Single-residue edits to a minibinder against 3-hydroxyisobutyrate dehydrogenase

The target was 3-hydroxyisobutyrate dehydrogenase.

Target sequence: SKHNFAFLGVGAASSGKLTFMVGGAEEEFTAAKELLTCMGANVVYCGQVGTGQAAKICNNMLLAIGMIGTSETMNLGIRLGLDPKLLAKILNMSSGRCWSSDTYNPVPGVMEGVPSGNNYQGGFGTQLMAKDLGLAQNTATNTKTPVPLGSLAHQMYRMMCARGYANKDFSSVFQFLREEEEEEGQGQGQ

Starting binder sequence: GMTLEVRPEDAVLTIGDEVKTFPKKDFKHLEIFASSDQGNVYFDLSNPDELEEFFEFLAEVVEALN

Predicted starting complex, target first:
Amino acid sequence: SKHNFAFLGVGAASSGKLTFMVGGAEEEFTAAKELLTCMGANVVYCGQVGTGQAAKICNNMLLAIGMIGTSETMNLGIRLGLDPKLLAKILNMSSGRCWSSDTYNPVPGVMEGVPSGNNYQGGFGTQLMAKDLGLAQNTATNTKTPVPLGSLAHQMYRMMCARGYANKDFSSVFQFLREEEEEEGQGQGQ
Amino acid sequence: GMTLEVRPEDAVLTIGDEVKTFPKKDFKHLEIFASSDQGNVYFDLSNPDELEEFFEFLAEVVEALN
């Protein structure tokens, strides 16, 4: 997590795109606003504690769903014989494009500078995504909000943690989907 | 430039000739969601470890701006 916010700070701060959503005591917000504005950041007071957490769990649920969708789609295309770089280019030029396909592609060798090109080291850990999806599930339950894809994503990331992916980037769901073929029957199969 | 020196009880921001001190205790009832098109991070500052992580994060941001 800390490695990611170093990149978050550099790029966004330089461009003036870093936003701090601050919840909590209004009198303490004043000190936070003063400090954070000096860094060129946008600073927004959101009132009650919990608003920032709510935004985070919503964002991360969408990311997990998108990463699974991108991974399944890329895997399908590869099994159909499509070149992975070409397929990613097609998706990214079309309405199927999302952040997971055009900025953080999960397929090794498709995109430089992302964890999939480095055996999923670094980035945002699978166990952290599983934790955030669990929080999203709890929130959905408490608010009676249906989240069928979020619930499935949660279960997938929990399965990944149990299968040794806990410390790999959350894009390693692509590897998880493909390695089921390699791990069948204690390595006796294909 | 700008520097942010994180000390045990406060952080000291220096911008040119101006120096300002921010006691960490003034932040301990806040939560902060930092976001951009590159990612996000969340801090519950009522947790002392996350309060420290928040100020470490800010120091890294300031250093990268230099």

All binding outcomes were computed from predicted structures, and none was measured.

The first variant changed Q to H at position 38, in a binder loop, and was predicted to be tolerated, performing about as well as the starting design, which remained the reference. The glutamine had only grazed target W99, and the histidine made similarly faint contact with target F7 and L8. Neither side chain was firmly engaged in these models.

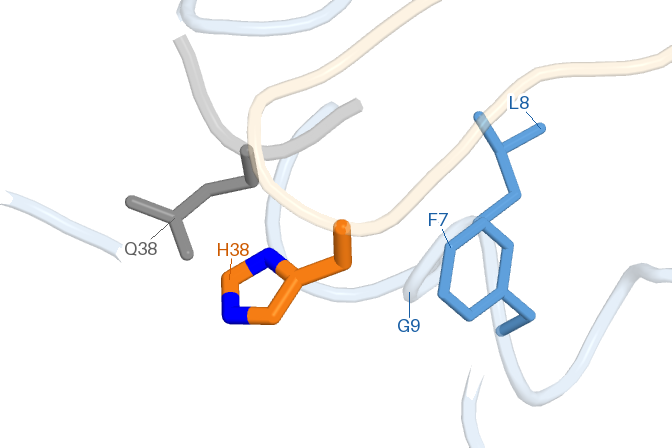
Q to H at position 38 near target F7, L8 and G9, with the old side chain in gray, the new one in orange and target residues in blue. Only one of the repeated predictions is pictured each time, with dashes for its possible hydrogen bonds; a bond that most other predictions lack is treated as absent in the text.

Changing N to Q at position 40, in the binder's fifth strand, left the modelled interface about as good as before. The asparagine had brushed target L8, K56, N59 and N60. Glutamine, longer by a methylene group, rested against target F7 and hydrogen bonded to target N60, while binder D37 gained a salt bridge to target K17. The added contacts brought no clear benefit, and the edit was not kept.

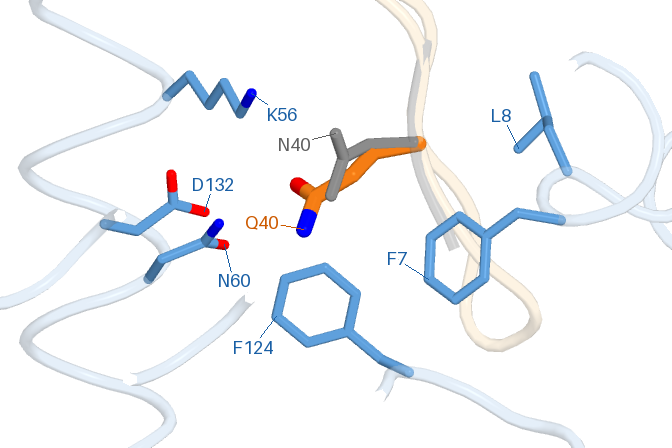
N to Q at position 40, with the old binder superimposed on the new pose, near target F7, L8, K56 and N60.

In the third strand, K to Y at position 20 was computed to be neutral. The lysine had formed a salt bridge with target E34, whereas the uncharged tyrosine found no consistent partner. Elsewhere, binder A34 met target L8 and binder Q38 met target G9. The salt bridge may have contributed little, or these contacts may have offset its loss. The reference was unchanged.

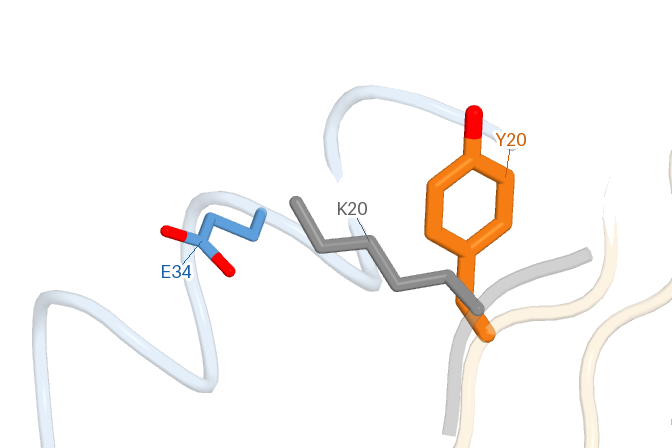
K to Y at position 20, shown with target E34.

The edit N to V at position 40 was predicted to be tolerated, without a gain. Valine suits a strand but has no side-chain hydrogen bonding group, and of the asparagine's light contacts it retained only that with target L8. Binder F54 also came against target F20. The amide thus appeared dispensable in the starting design, which stayed the reference.

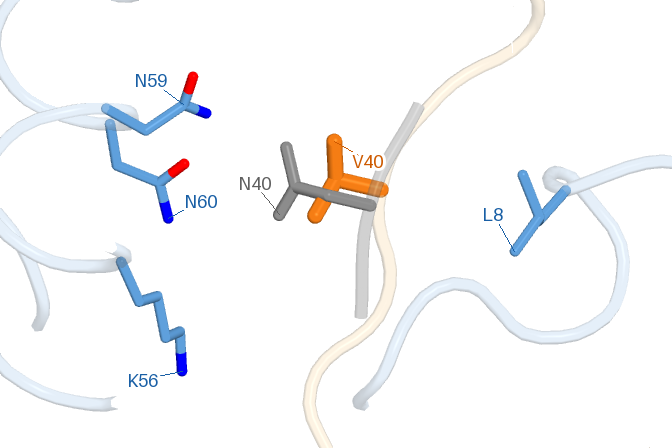
N to V at position 40, shown with target L8, K56, N59 and N60.

With F to S at position 43, also in the fifth strand, the modelled interface neither improved nor deteriorated. The small polar serine still touched target F5, as the aromatic ring had. Binder A34 and S36 gained contact with target L8, and binder D37 with target K17, while binder L58 lost target F20. The ring did not seem essential, but the edit was not carried forward.

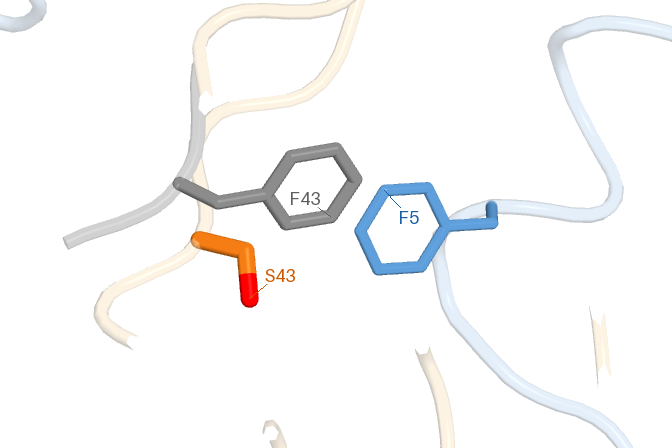
F to S at position 43 beside target F5.

In the fourth strand, S to A at position 35 made no appreciable computed difference and was set aside. Both residues formed a backbone hydrogen bond with the backbone of target T19, which lies in a strand. Such pairing between strands uses main-chain atoms, which probably explains why the serine hydroxyl could be removed.

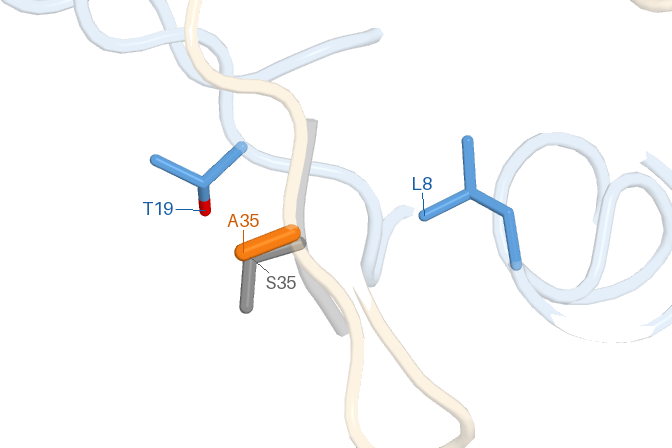
S to A at position 35, shown with target L8 and T19.

A variant with D to G at position 26, in the first helix, was predicted to be on a par with the reference and did not replace it. Aspartate and glycine both made only marginal contact with target E28, although binder H29 gained a main-chain hydrogen bond with target A25. Removing a negative charge near the glutamate apparently mattered little at so peripheral a position.

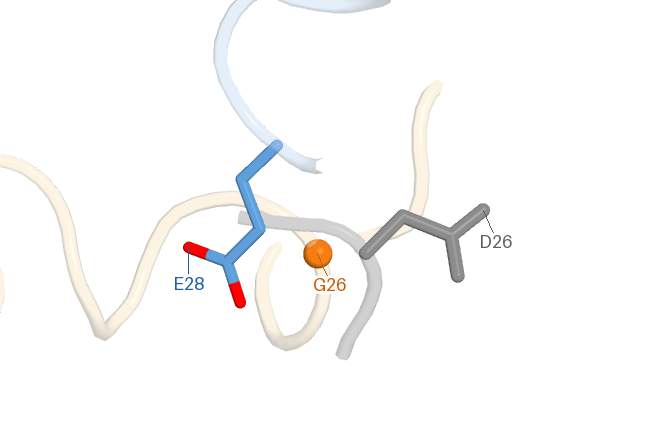
D to G at position 26 near target E28.

The edit E to D at position 31, in the fourth strand, was predicted to be advantageous. The glutamate had paired with the backbone of target G23, lain against target G23, V49 and G50, and hydrogen bonded to the backbone of target G50, T51 and G52. Aspartate kept the pairing, touched target G52 in place of V49, and bonded to the backbone of target G50, G52 and Q53. Binder D37 also gained a salt bridge to target K17. Target T51 to Q53 begin a helix, where exposed backbone NH groups commonly welcome a carboxylate, and the shorter side chain may have capped this helix end with better geometry. This variant became the reference.

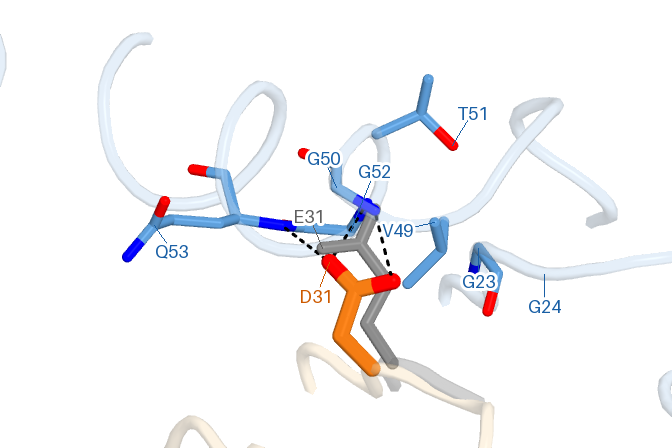
E to D at position 31, shown with target G23, G24 and V49 through Q53.

The modelled interface deteriorated with L to H at position 30, in the loop just before that strand. Leucine had sat against target V22 and E28. Histidine kept these contacts and added hydrogen bonds to the backbone of target G23 and E28. Although some packing was gained elsewhere, binder D31 no longer rested on target G23, binder S36 lost its hydrogen bond to the backbone of target L8, and binder F43 left target F5. A polar ring plausibly fitted less well beside target V22 than an aliphatic chain did, and leucine was retained.

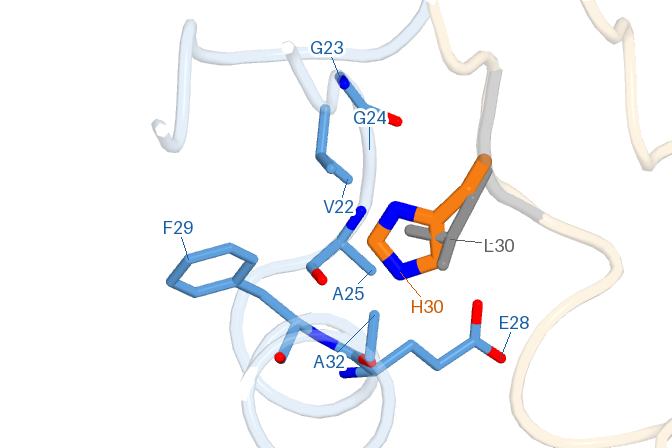
L to H at position 30, shown with target V22, G23, E28 and A32.

Q to H at position 38 was then tried on the reference carrying D31, and was computed to be favorable. Here the glutamine had skimmed target F7, L8, W99 and Y104, whereas histidine settled against target A12. Binder K20, F54 and F57 gained contacts with target C38, F20 and L18, respectively. The losses included the salt bridge from binder D37 to target K17 and the hydrogen bond from binder S36 to target L8. A better seated loop may account for the gain, and since the same edit had been neutral in the starting design, its value appeared to depend on binder D31. The new reference carried both D31 and H38.

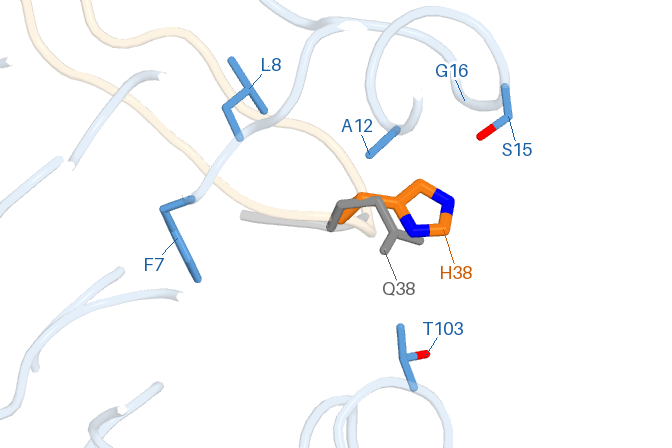
Q to H at position 38, shown with target F7, L8, A12, S15, G16 and T103.

In the fourth strand, I to R at position 32 was predicted to be severely damaging. Isoleucine had nestled against target F20 and V22, a hydrophobic patch on one face of the target strand. With arginine, the binder could not be placed reliably on the target, so no new contacts could be assigned. The likely cause was the cost of burying a long, charged side chain against a nonpolar surface. The edit was discarded.

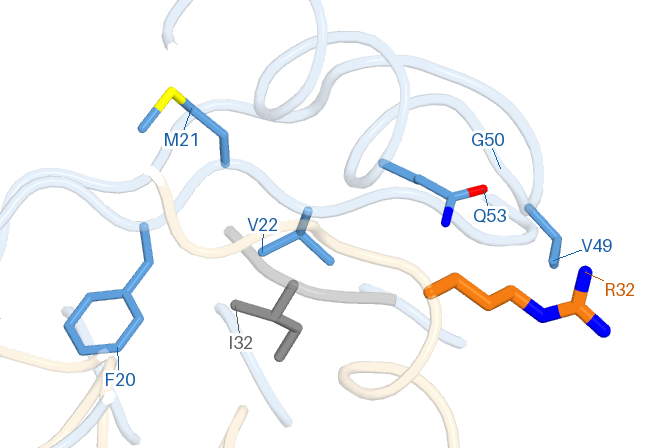
I to R at position 32, with the variant superimposed on the earlier design's pose, near target F20, M21 and V22.

The edit L to M at position 30 was predicted to be tolerated, and the reference stayed as it was. Methionine preserved the leucine's contacts with target V22 and E28 and also reached target A32, while binder D31 lost its packing against target G23. Taken with the histidine result, this suggested that the site preferred a flexible nonpolar side chain, with some latitude in length.

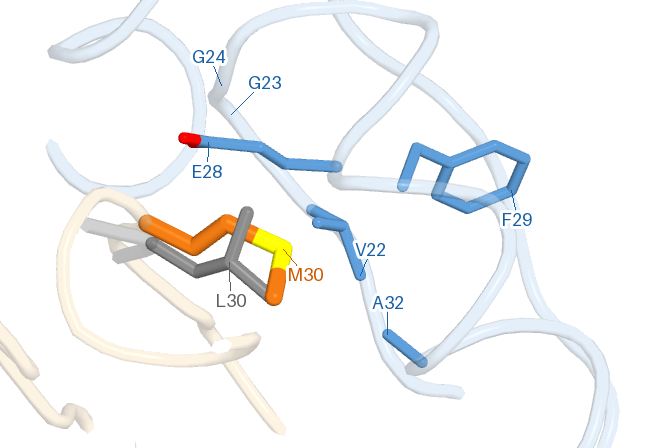
L to M at position 30, shown with target V22, E28, F29 and A32.

When N to Q at position 40 was repeated on the reference carrying D31 and H38, the modelled interface improved. Both amides hydrogen bonded to target N60, so the local contacts did not explain the gain. Elsewhere, binder D37 came against target T103 and binder A64 against target S14, while binder D31 and Y42 ceased to pack against target G52. The longer side chain may have allowed a small adjustment of the pose that paid off only after the earlier edits, since it had been neutral in the starting design. Q40 joined D31 and H38 in the reference.

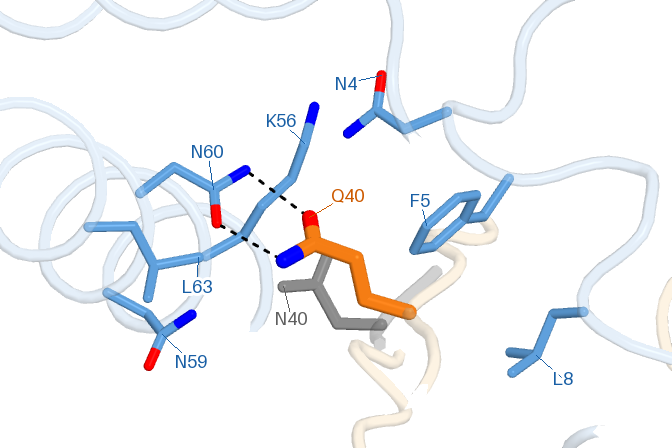
N to Q at position 40, shown with target L8, K56, N59, N60 and L63.

In the first strand, L to F at position 4 was computed to be neither favorable nor unfavorable. Leucine had scarcely reached target L35, whereas the larger phenylalanine lay against target L35 and M39. Binder F57 gained target F5, but binder L13, V61 and A64 lost contact with target L35, M39 and S14, respectively. The ring seemed to redistribute hydrophobic packing more than add to it, and it was not adopted.

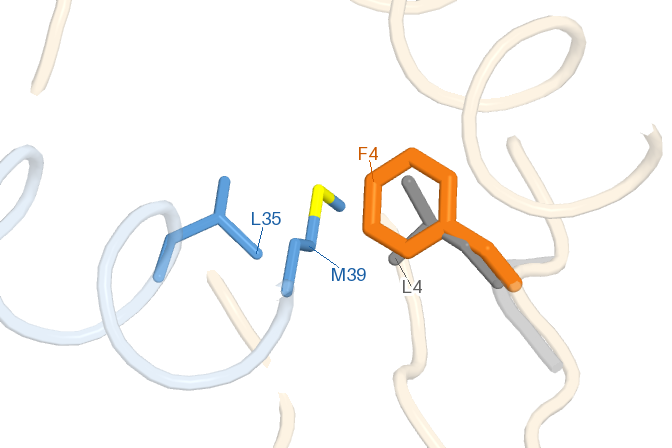
L to F at position 4 beside target L35 and M39.

The modelled interface held steady with A to I at position 34, in the fourth strand. Isoleucine maintained the alanine's contact with target F20 and extended to target L8, while binder S36 lost target L18 and binder A64 lost target S14. There was apparently room for a larger hydrophobic residue but no net reward, so the reference kept alanine.

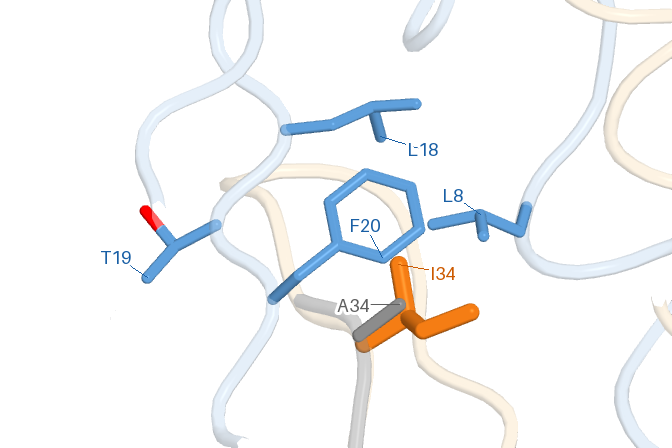
A to I at position 34, shown with target L8, L18, T19 and F20.

Changing F to R at position 33, in the same strand, was computed to be strongly unfavorable. Phenylalanine had paired with the backbone of target M21 and fitted against that residue and A55, K56 and N59 of the adjoining target helix. Arginine kept the pairing and the M21 contact but lost the helix contacts. Binder D31 also lost its packing on target G50 and its hydrogen bond to the backbone of target G52, and new contacts by binder D31 and H38 did not compensate. The aromatic ring probably bridged the target's strand and helix in a way that a positive charge near target K56 could not. The edit was rejected.

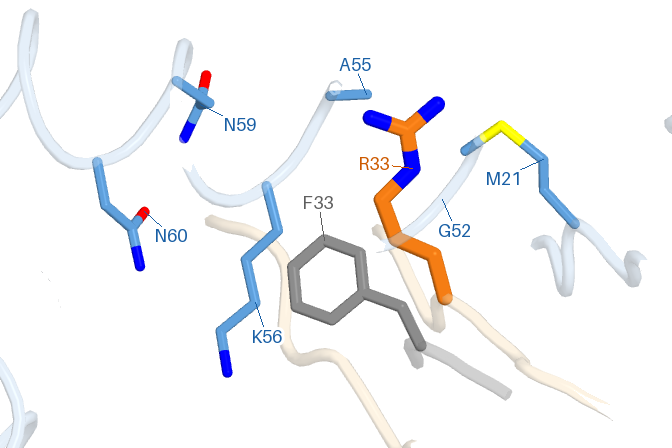
F to R at position 33, shown with target M21, G52, A55, K56, N59 and N60.

The best design overall combined E to D at position 31, Q to H at position 38 and N to Q at position 40. Its interface was modelled with confidence and was predicted to be far better than that of the starting design.

Final binder sequence: GMTLEVRPEDAVLTIGDEVKTFPKKDFKHLDIFASSDHGQVYFDLSNPDELEEFFEFLAEVVEALN

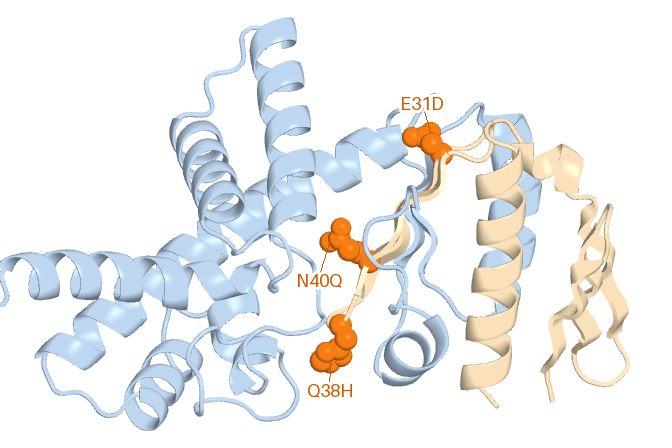
The whole final complex, with the target in pale blue, the binder in pale orange and the side chains that differ from the start as orange spheres.

Overall, the predictions favored a binder whose fourth strand paired with target G23, M21 and T19 through the backbone of positions 31, 33 and 35. Along and beside that strand, they favored leucine or methionine at 30, aspartate at 31 facing the start of the target helix, hydrophobic isoleucine at 32 against target F20 and V22, and aromatic phenylalanine at 33 between the target's strand and helix. Histidine at 38 near target A12 and glutamine at 40 bonded to target N60 helped only once earlier edits were present, so neutral edits were worth revisiting. Binder L13, F22, F27, F57, L58 and V61 covered a nonpolar surface that included target L18, F20, L35 and M39, although these positions were not varied. The tested edits at binder positions 4, 20, 26, 34, 35 and 43 made little predicted difference, even where they added contacts. The predictions disfavored a polar ring at 30 and, most strongly, arginine in place of the hydrophobic residues at 32 and 33.